Designing a minibinder for a phage tail protein

The starting design is a 63-residue minibinder that lays two helices, and the loop between them, against its target, a phage tail protein or possibly one domain of it. The structures, like every gain, loss and neutral effect described here, are computational estimates rather than measurements.

Target sequence: MTERTLADADPVSELLAWLQQSTGVADALGGPGRVSGIPEAPWPHLVVTHGPGGDLRDLTWATSPEVTLELHGDPGGWPGRAELRRILLLCATAAKKVVEAPHVPGLPVISGIAPSGTLIWSPLVDGQPRWILTLAVTIHP

Starting binder: MDESLSASDLFDLFLRELADMPPDDDDDDDVAEYWREFNRLKKGGDVRALYEFIESIRRRRRA

This is the structural model for those sequences.
């Protein structure tokens, strides 16, 4: 029996589950069902992925894995850039509250959320609006 | 300094300050630089410096 513990300590899976159940996130995005691992309608849509640090298993006791939050706007260019930024920062605030979540026996625990990397306006090649930020996650199996 | 303010509490405050910035009073480059500066100060471990940085952002908004 091997390797299932590593999947259980995945910070992207844990933050996805947390953000998907957050009423504050749904309200900020304008409806439920707008948080996943891939960009898709309806917009705005929050995408949660692994950050550029990737899997650092050989240094897990010394390095916090990174999670990237990407907020995509409508391809037609709305909401405006500053409003899209505001929505992403509200989602980040909701993400940080995961540290207050009740512990569930047998599931990983996120004990810390900190800023990492950069906060950047990074529209797609076709011009679809997108803001990106990165969080450093302290997670315990 | 308020005894209830930790680096984690200051990050909450920082997120709120950035979210509340009006569109015309900030540049996307300014927001990106604020994010980088917060990260730099947090890495240094100086909670007072973090607090003063957030206060400087608040003062800029009032001017």
């Amino acid at each position: 029996m091997t390797e299932r513990t590593l999947a259980d300590a995945d910070p992207v899976s844990e933050l996805l589950a947390w953000l998907q159940q957050s009423t504050g996130v749904a309200d900020a995005l304008g409806g439920p069902g707008r948080v996943s691992g891939i960009p898709e309608a309806p917009w705005p849509h929050l995408v949660v992925t692994h950050g550029p640090g990737g899997d650092l298993r050989d240094l897990t006791w010394a390095t916090s894995p990174e999670v990237t939050l990407e907020l995509h706007g409508d391809p037609g260019g709305w909401p405006g850039r500053a409003e899209l930024r505001r929505i992403l920062l509200l989602c980040a605030t909701a993400a940080k509250k995961v540290v207050e979540a009740p512990h569930v026996p047998g599931l990983p625990v996120i004990s810390g959320i900190a800023p990492s990397g950069t906060l950047i306006w990074s529209p797609l090649v076709d011009g679809q609006p997108r803001w990106i930020l990165t969080l450093a996650v302290t997670i315990h199996p | 300094m308020d005894e209830s303010l930790s680096a984690s509490d200051l990050f909450d405050l920082f997120l709120r300050e950035l979210a509340d910035m009006p569109p015309d009073d900030d540049d996307d480059d300014d927001v990106a630089e604020y994010w980088r500066e917060f990260n730099r100060l947090k890495k240094g471990g100086d909670v007072r410096a973090l607090y003063e940085f957030i206060e400087s952002i608040r003062r800029r908004r009032r001017a």

Below, residues numbered up to 63 are the binder's, and those from 81 upward are the target's. On the first helix, F11 sits among K96, I113, A114, P115 and L135, while L15 rests on A92 and T93. On the second, W35 lies against P115, T118, L119 and L133. Acidic D12, D20 and D28 pair with K96, R86 and R81 respectively. Each step modifies the best design so far and is compared with it.

Q: With D to E at position 28 and N to T at position 39, is predicted binding worse than at the start?

A: No, it is far better. On the second helix, the longer E28 keeps the salt bridge to R81 and touches W121 instead of W131. T39 still rests on P115 and S116 but lacks the hydrogen bond N39 made to the G117 backbone. The D20 bridge also disappears. The contacts do not explain so large a gain, and neither substitution can be credited alone. Both are carried forward.

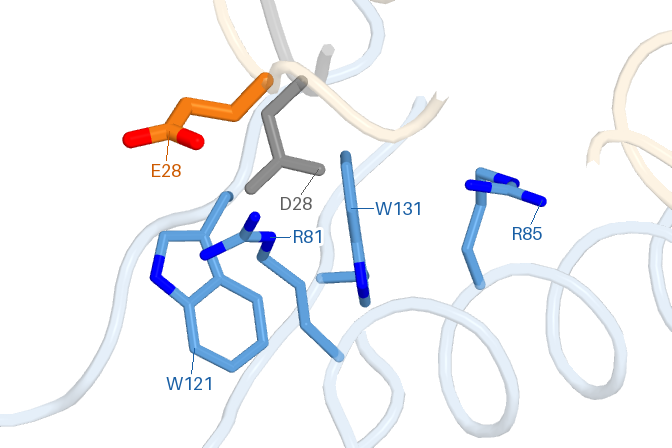
D to E at position 28 near the target's R81, R85, W121 and W131, with the old side chain gray, the new one orange and target residues blue. Dashes in these pictures mark polar contacts in a single prediction; the text follows the consensus of the predictions, so the two can differ.

Q: What do R to Q at position 36 and T to G at position 39 do to binding?

A: They leave predicted binding about unchanged. R36 only grazes the target's loop, whereas Q36 hydrogen-bonds to the G117 backbone. G39, without a side chain, gives up most contact with P115 and S116. Gain and loss may cancel, and neither substitution is kept.

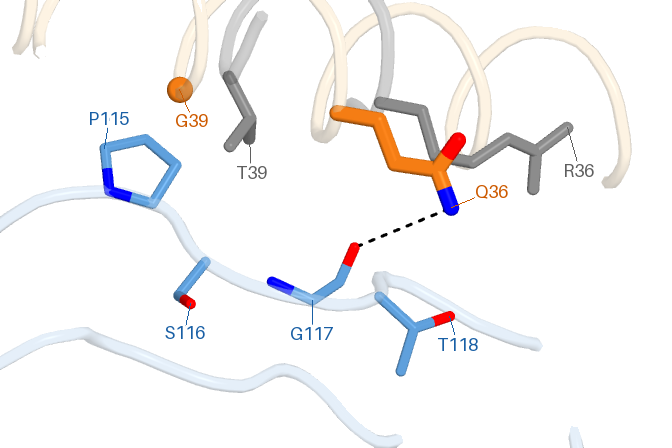
R to Q at position 36 and T to G at position 39, with the target's P115, S116, G117 and T118.

Q: Does K to F at position 42 tend to improve or spoil binding?

A: It improves predicted binding. In the best design so far, K42 on the second helix touches only P115, while F42 covers A114 too. An aromatic ring probably suits this nonpolar patch better than a flexible, charged chain. F42 is carried forward.

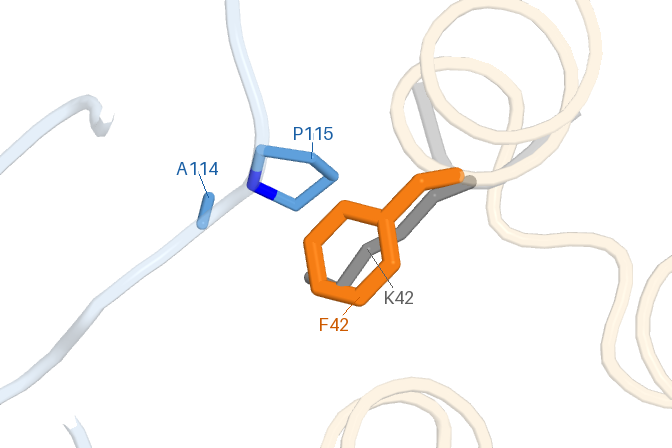
K to F at position 42, beside the target's A114 and P115.

Q: Assume A to Q at position 63 is introduced. Is binding predicted to drop?

A: No, it is predicted to stay level. Neither side chain at the binder's tail end makes lasting contact with the target, which likely explains the indifference. A63 stays.

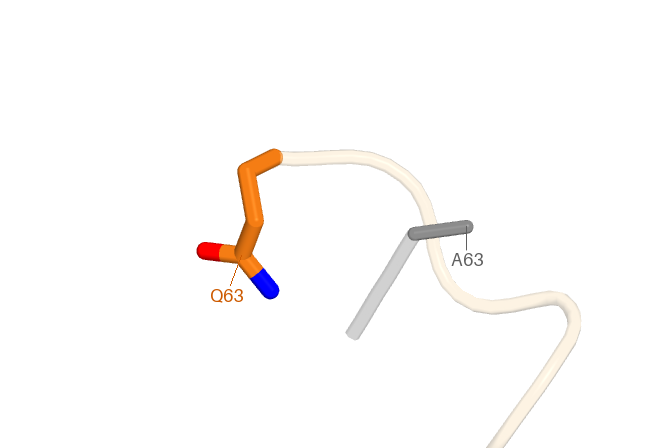
A to Q at position 63, with the old binder laid onto the new pose and no target residue near enough to draw.

Q: After P to D at position 22 and A to V at position 32, does the binder attach better?

A: No, it is predicted to attach less well. D22 in the loop only brushes R85, while V32 on the second helix reaches W131. Nearby D26 loses its salt bridge to R81 and its hydrogen bonds with R81 and A82. Removing a rigid proline may unsettle the loop, though valine could also be responsible. Both are discarded.

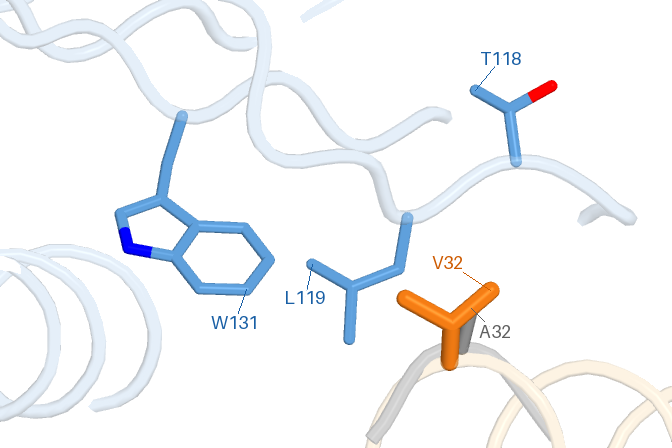
A to V at position 32, with the target's T118, L119 and W131.

Q: With D to Q at position 26 and E to L at position 28, is predicted binding worse?

A: No, it is about equivalent. D26 pairs with R81 and R85, whereas neutral Q26 makes no lasting contact. However, D27 takes over those salt bridges, and L28 lies against R81, W121 and W131. A neighboring acid can apparently stand in. The best design so far is unchanged.

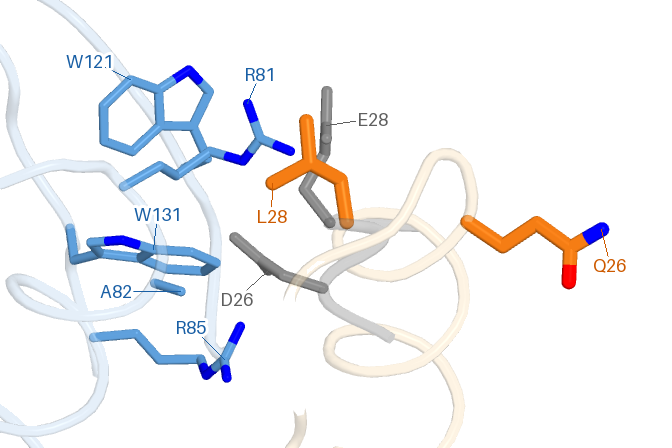
D to Q at position 26 and E to L at position 28, with the target's R81, A82, R85, W121 and W131.

Q: What does L to A at position 15 do to binding?

A: It impairs predicted binding. L15 fits against A92, T93 and K96 on the target's helix, but alanine scarcely reaches L89 and T93. F11 also loses touch with I113. The site seems to need leucine's nonpolar bulk, and L15 stays.

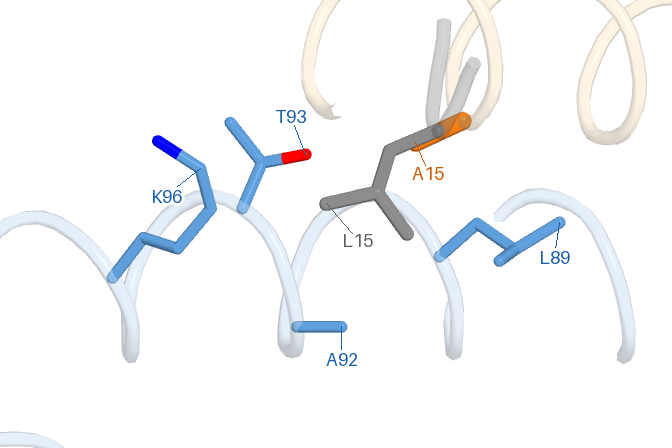
L to A at position 15, with the target's L89, A92, T93 and K96.

Q: Do F to D at position 11 and F to I at position 38 tend to improve or spoil binding?

A: They spoil predicted binding severely, and the variant cannot be placed reliably on the target. F11 normally fills a largely nonpolar site, where a small charged group would be costly to bury. Losing the F38 ring from P115 may add to the damage. Neither is kept.

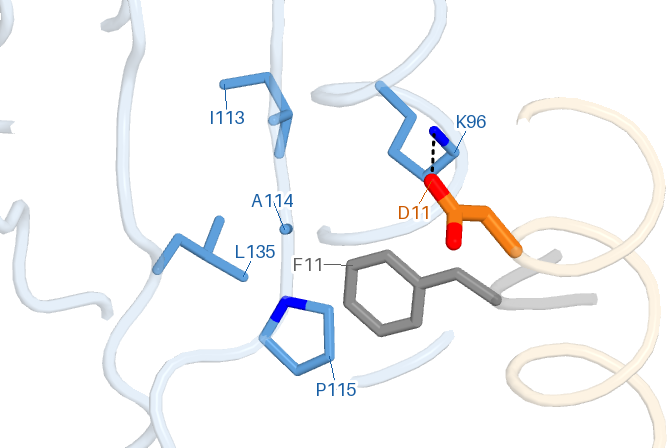
F to D at position 11, with the target's K96, I113, A114, P115 and L135.

Q: Assume D to W at position 12 and D to W at position 26 are introduced. Is binding predicted to drop?

A: Yes, it is predicted to drop steeply. W12 leans on K96 but cannot form a salt bridge, and W26 loses hold of R81, A82 and R85. No replacement bridges from D27 appear this time. Removing acids from both basic patches plausibly explains the fall, and both aspartates stay.

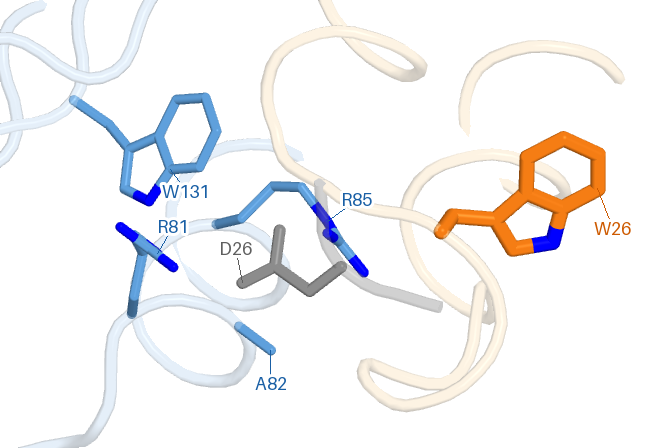
D to W at position 26, with the target's R81, A82, R85 and W131.

Q: After A to L at position 19, does the binder attach better?

A: No, it is predicted to attach less well. L19 adds L90 to alanine's contacts with R86 and L89, but L15 comes away from A92, T93 and K96. The larger side chain may prop the first helix off the target. A19 stays.

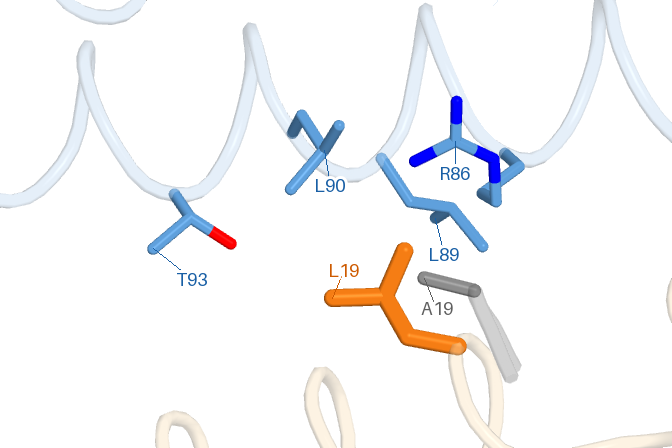
A to L at position 19, with the target's R86, L89, L90 and T93.

Q: With V to L at position 31, is predicted binding worse?

A: No, it is about the same. On the second helix, leucine keeps valine's contacts with R85 and W131 but loses L119. Either nonpolar side chain seems adequate, and V31 stays.

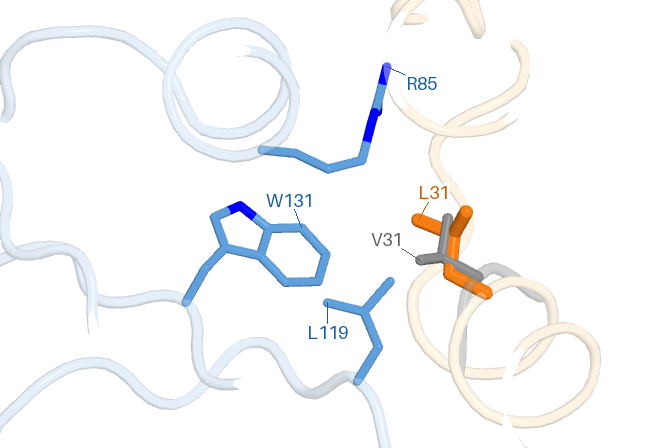
V to L at position 31, with the target's R85, L119 and W131.

Q: What do F to D at position 11 and W to L at position 35 do to binding?

A: They greatly impair predicted binding, leaving no trustworthy bound arrangement. Leucine lacks both the broad ring that W35 spreads from P115 to L135 and its means of hydrogen-bonding to the S116 backbone. Both variants containing D11 fare this way, which casts suspicion on it, though it is never tested alone. Neither substitution is kept.

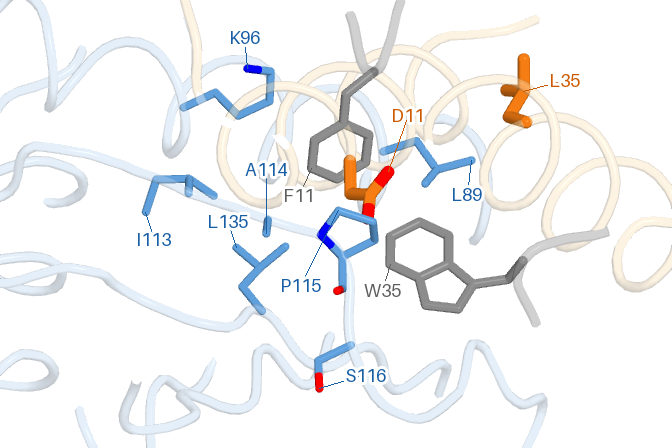
F to D at position 11 and W to L at position 35, with the variant laid onto the earlier design's pose near the target's L89, K96, I113 to S116 and L135.

Q: Do D to Y at position 12 and F to V at position 38 tend to improve or spoil binding?

A: They spoil predicted binding. Y12 touches T93 and K96 but forfeits the salt bridge, and L15 loses contact with those same residues. The smaller V38 hardly reaches P115. Either substitution could be responsible, and both are discarded.

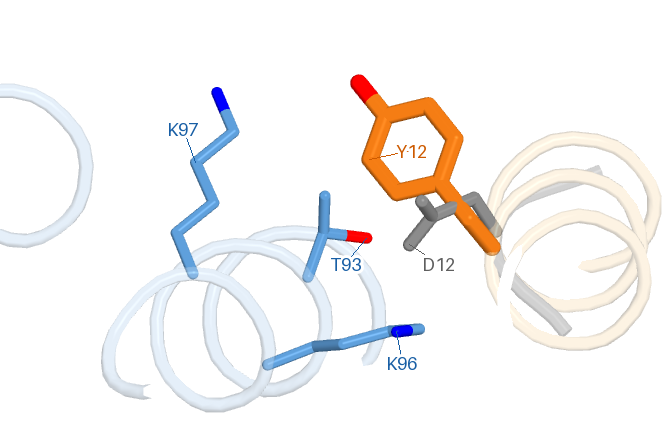
D to Y at position 12, with the target's T93, K96 and K97.

Q: Assume F to Y at position 42 is introduced. Is binding predicted to drop?

A: No, it is predicted to hold steady. Tyrosine covers A114 and P115 as phenylalanine does, suggesting that the ring matters and the hydroxyl adds little. F42 stays.

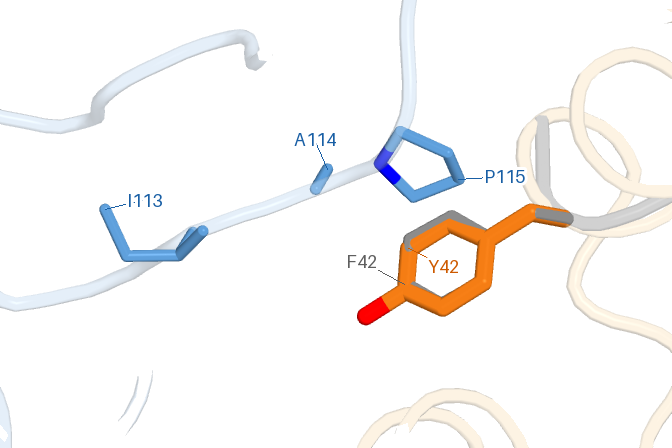
F to Y at position 42, with the target's I113, A114 and P115.

Q: After E to S at position 28 and A to N at position 32, does the binder attach better?

A: No, it is predicted to attach about as before. S28 only skims W121, and D26 loses its bridge to R81. N32, however, settles against T118, L119 and I120, which alanine barely or never reaches, and hydrogen-bonds to the L119 backbone. These effects may balance, and neither substitution is kept.

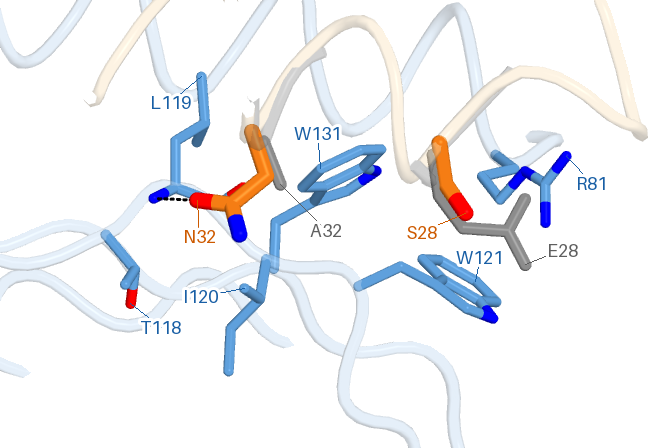
E to S at position 28 and A to N at position 32, with the target's R81, T118 to W121 and W131.

Q: With W to Y at position 35, is predicted binding worse?

A: No, it is roughly equivalent. Tyrosine retains contact with P115, T118, L119 and L133, and hydrogen-bonds to the backbone of T134 instead of S116. Either aromatic hydrogen-bond donor appears to fit. W35 stays.

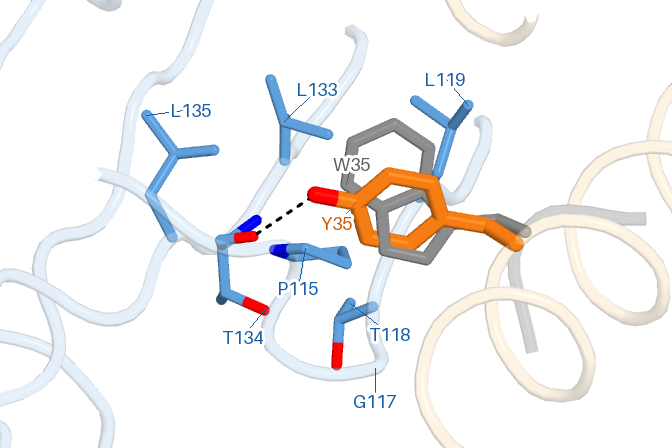
W to Y at position 35, with the target's P115, G117 to L119 and L133 to L135.

The best design overall carries D to E at position 28, N to T at position 39 and K to F at position 42. It is predicted to bind far better than the start, with a confidently modelled interface.

Final binder: MDESLSASDLFDLFLRELADMPPDDDDEDDVAEYWREFTRLFKGGDVRALYEFIESIRRRRRA

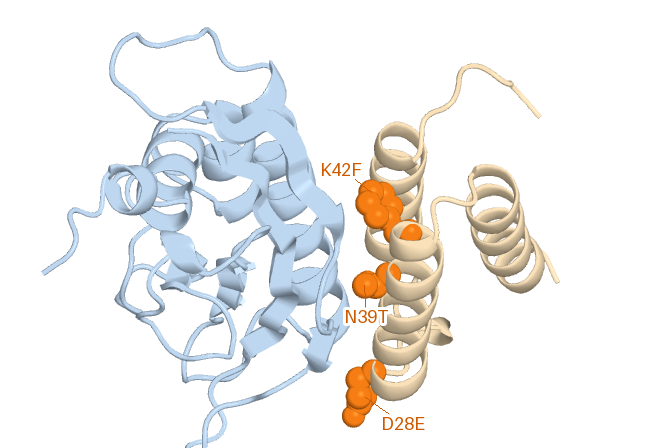
The final complex, with the target pale blue, the binder pale orange and side chains that differ from the start as orange spheres.

For this target, the predictions favor aromatic rings around P115: F at binder position 11, W or Y at 35, F or Y at 42, and probably F at 38. They favor leucine at 15, a small residue at 19, and V or L at 31. Acids appear useful at 12, facing K96, and at 26 or 27, facing R81 and R85. E28 and T39 help as a pair, though both positions tolerate alternatives in combination with other substitutions. The predictions argue against shrinking L15 or enlarging A19 and, on evidence from paired substitutions only, against a charge at 11, aromatics in place of the interface aspartates, or D22 together with V32.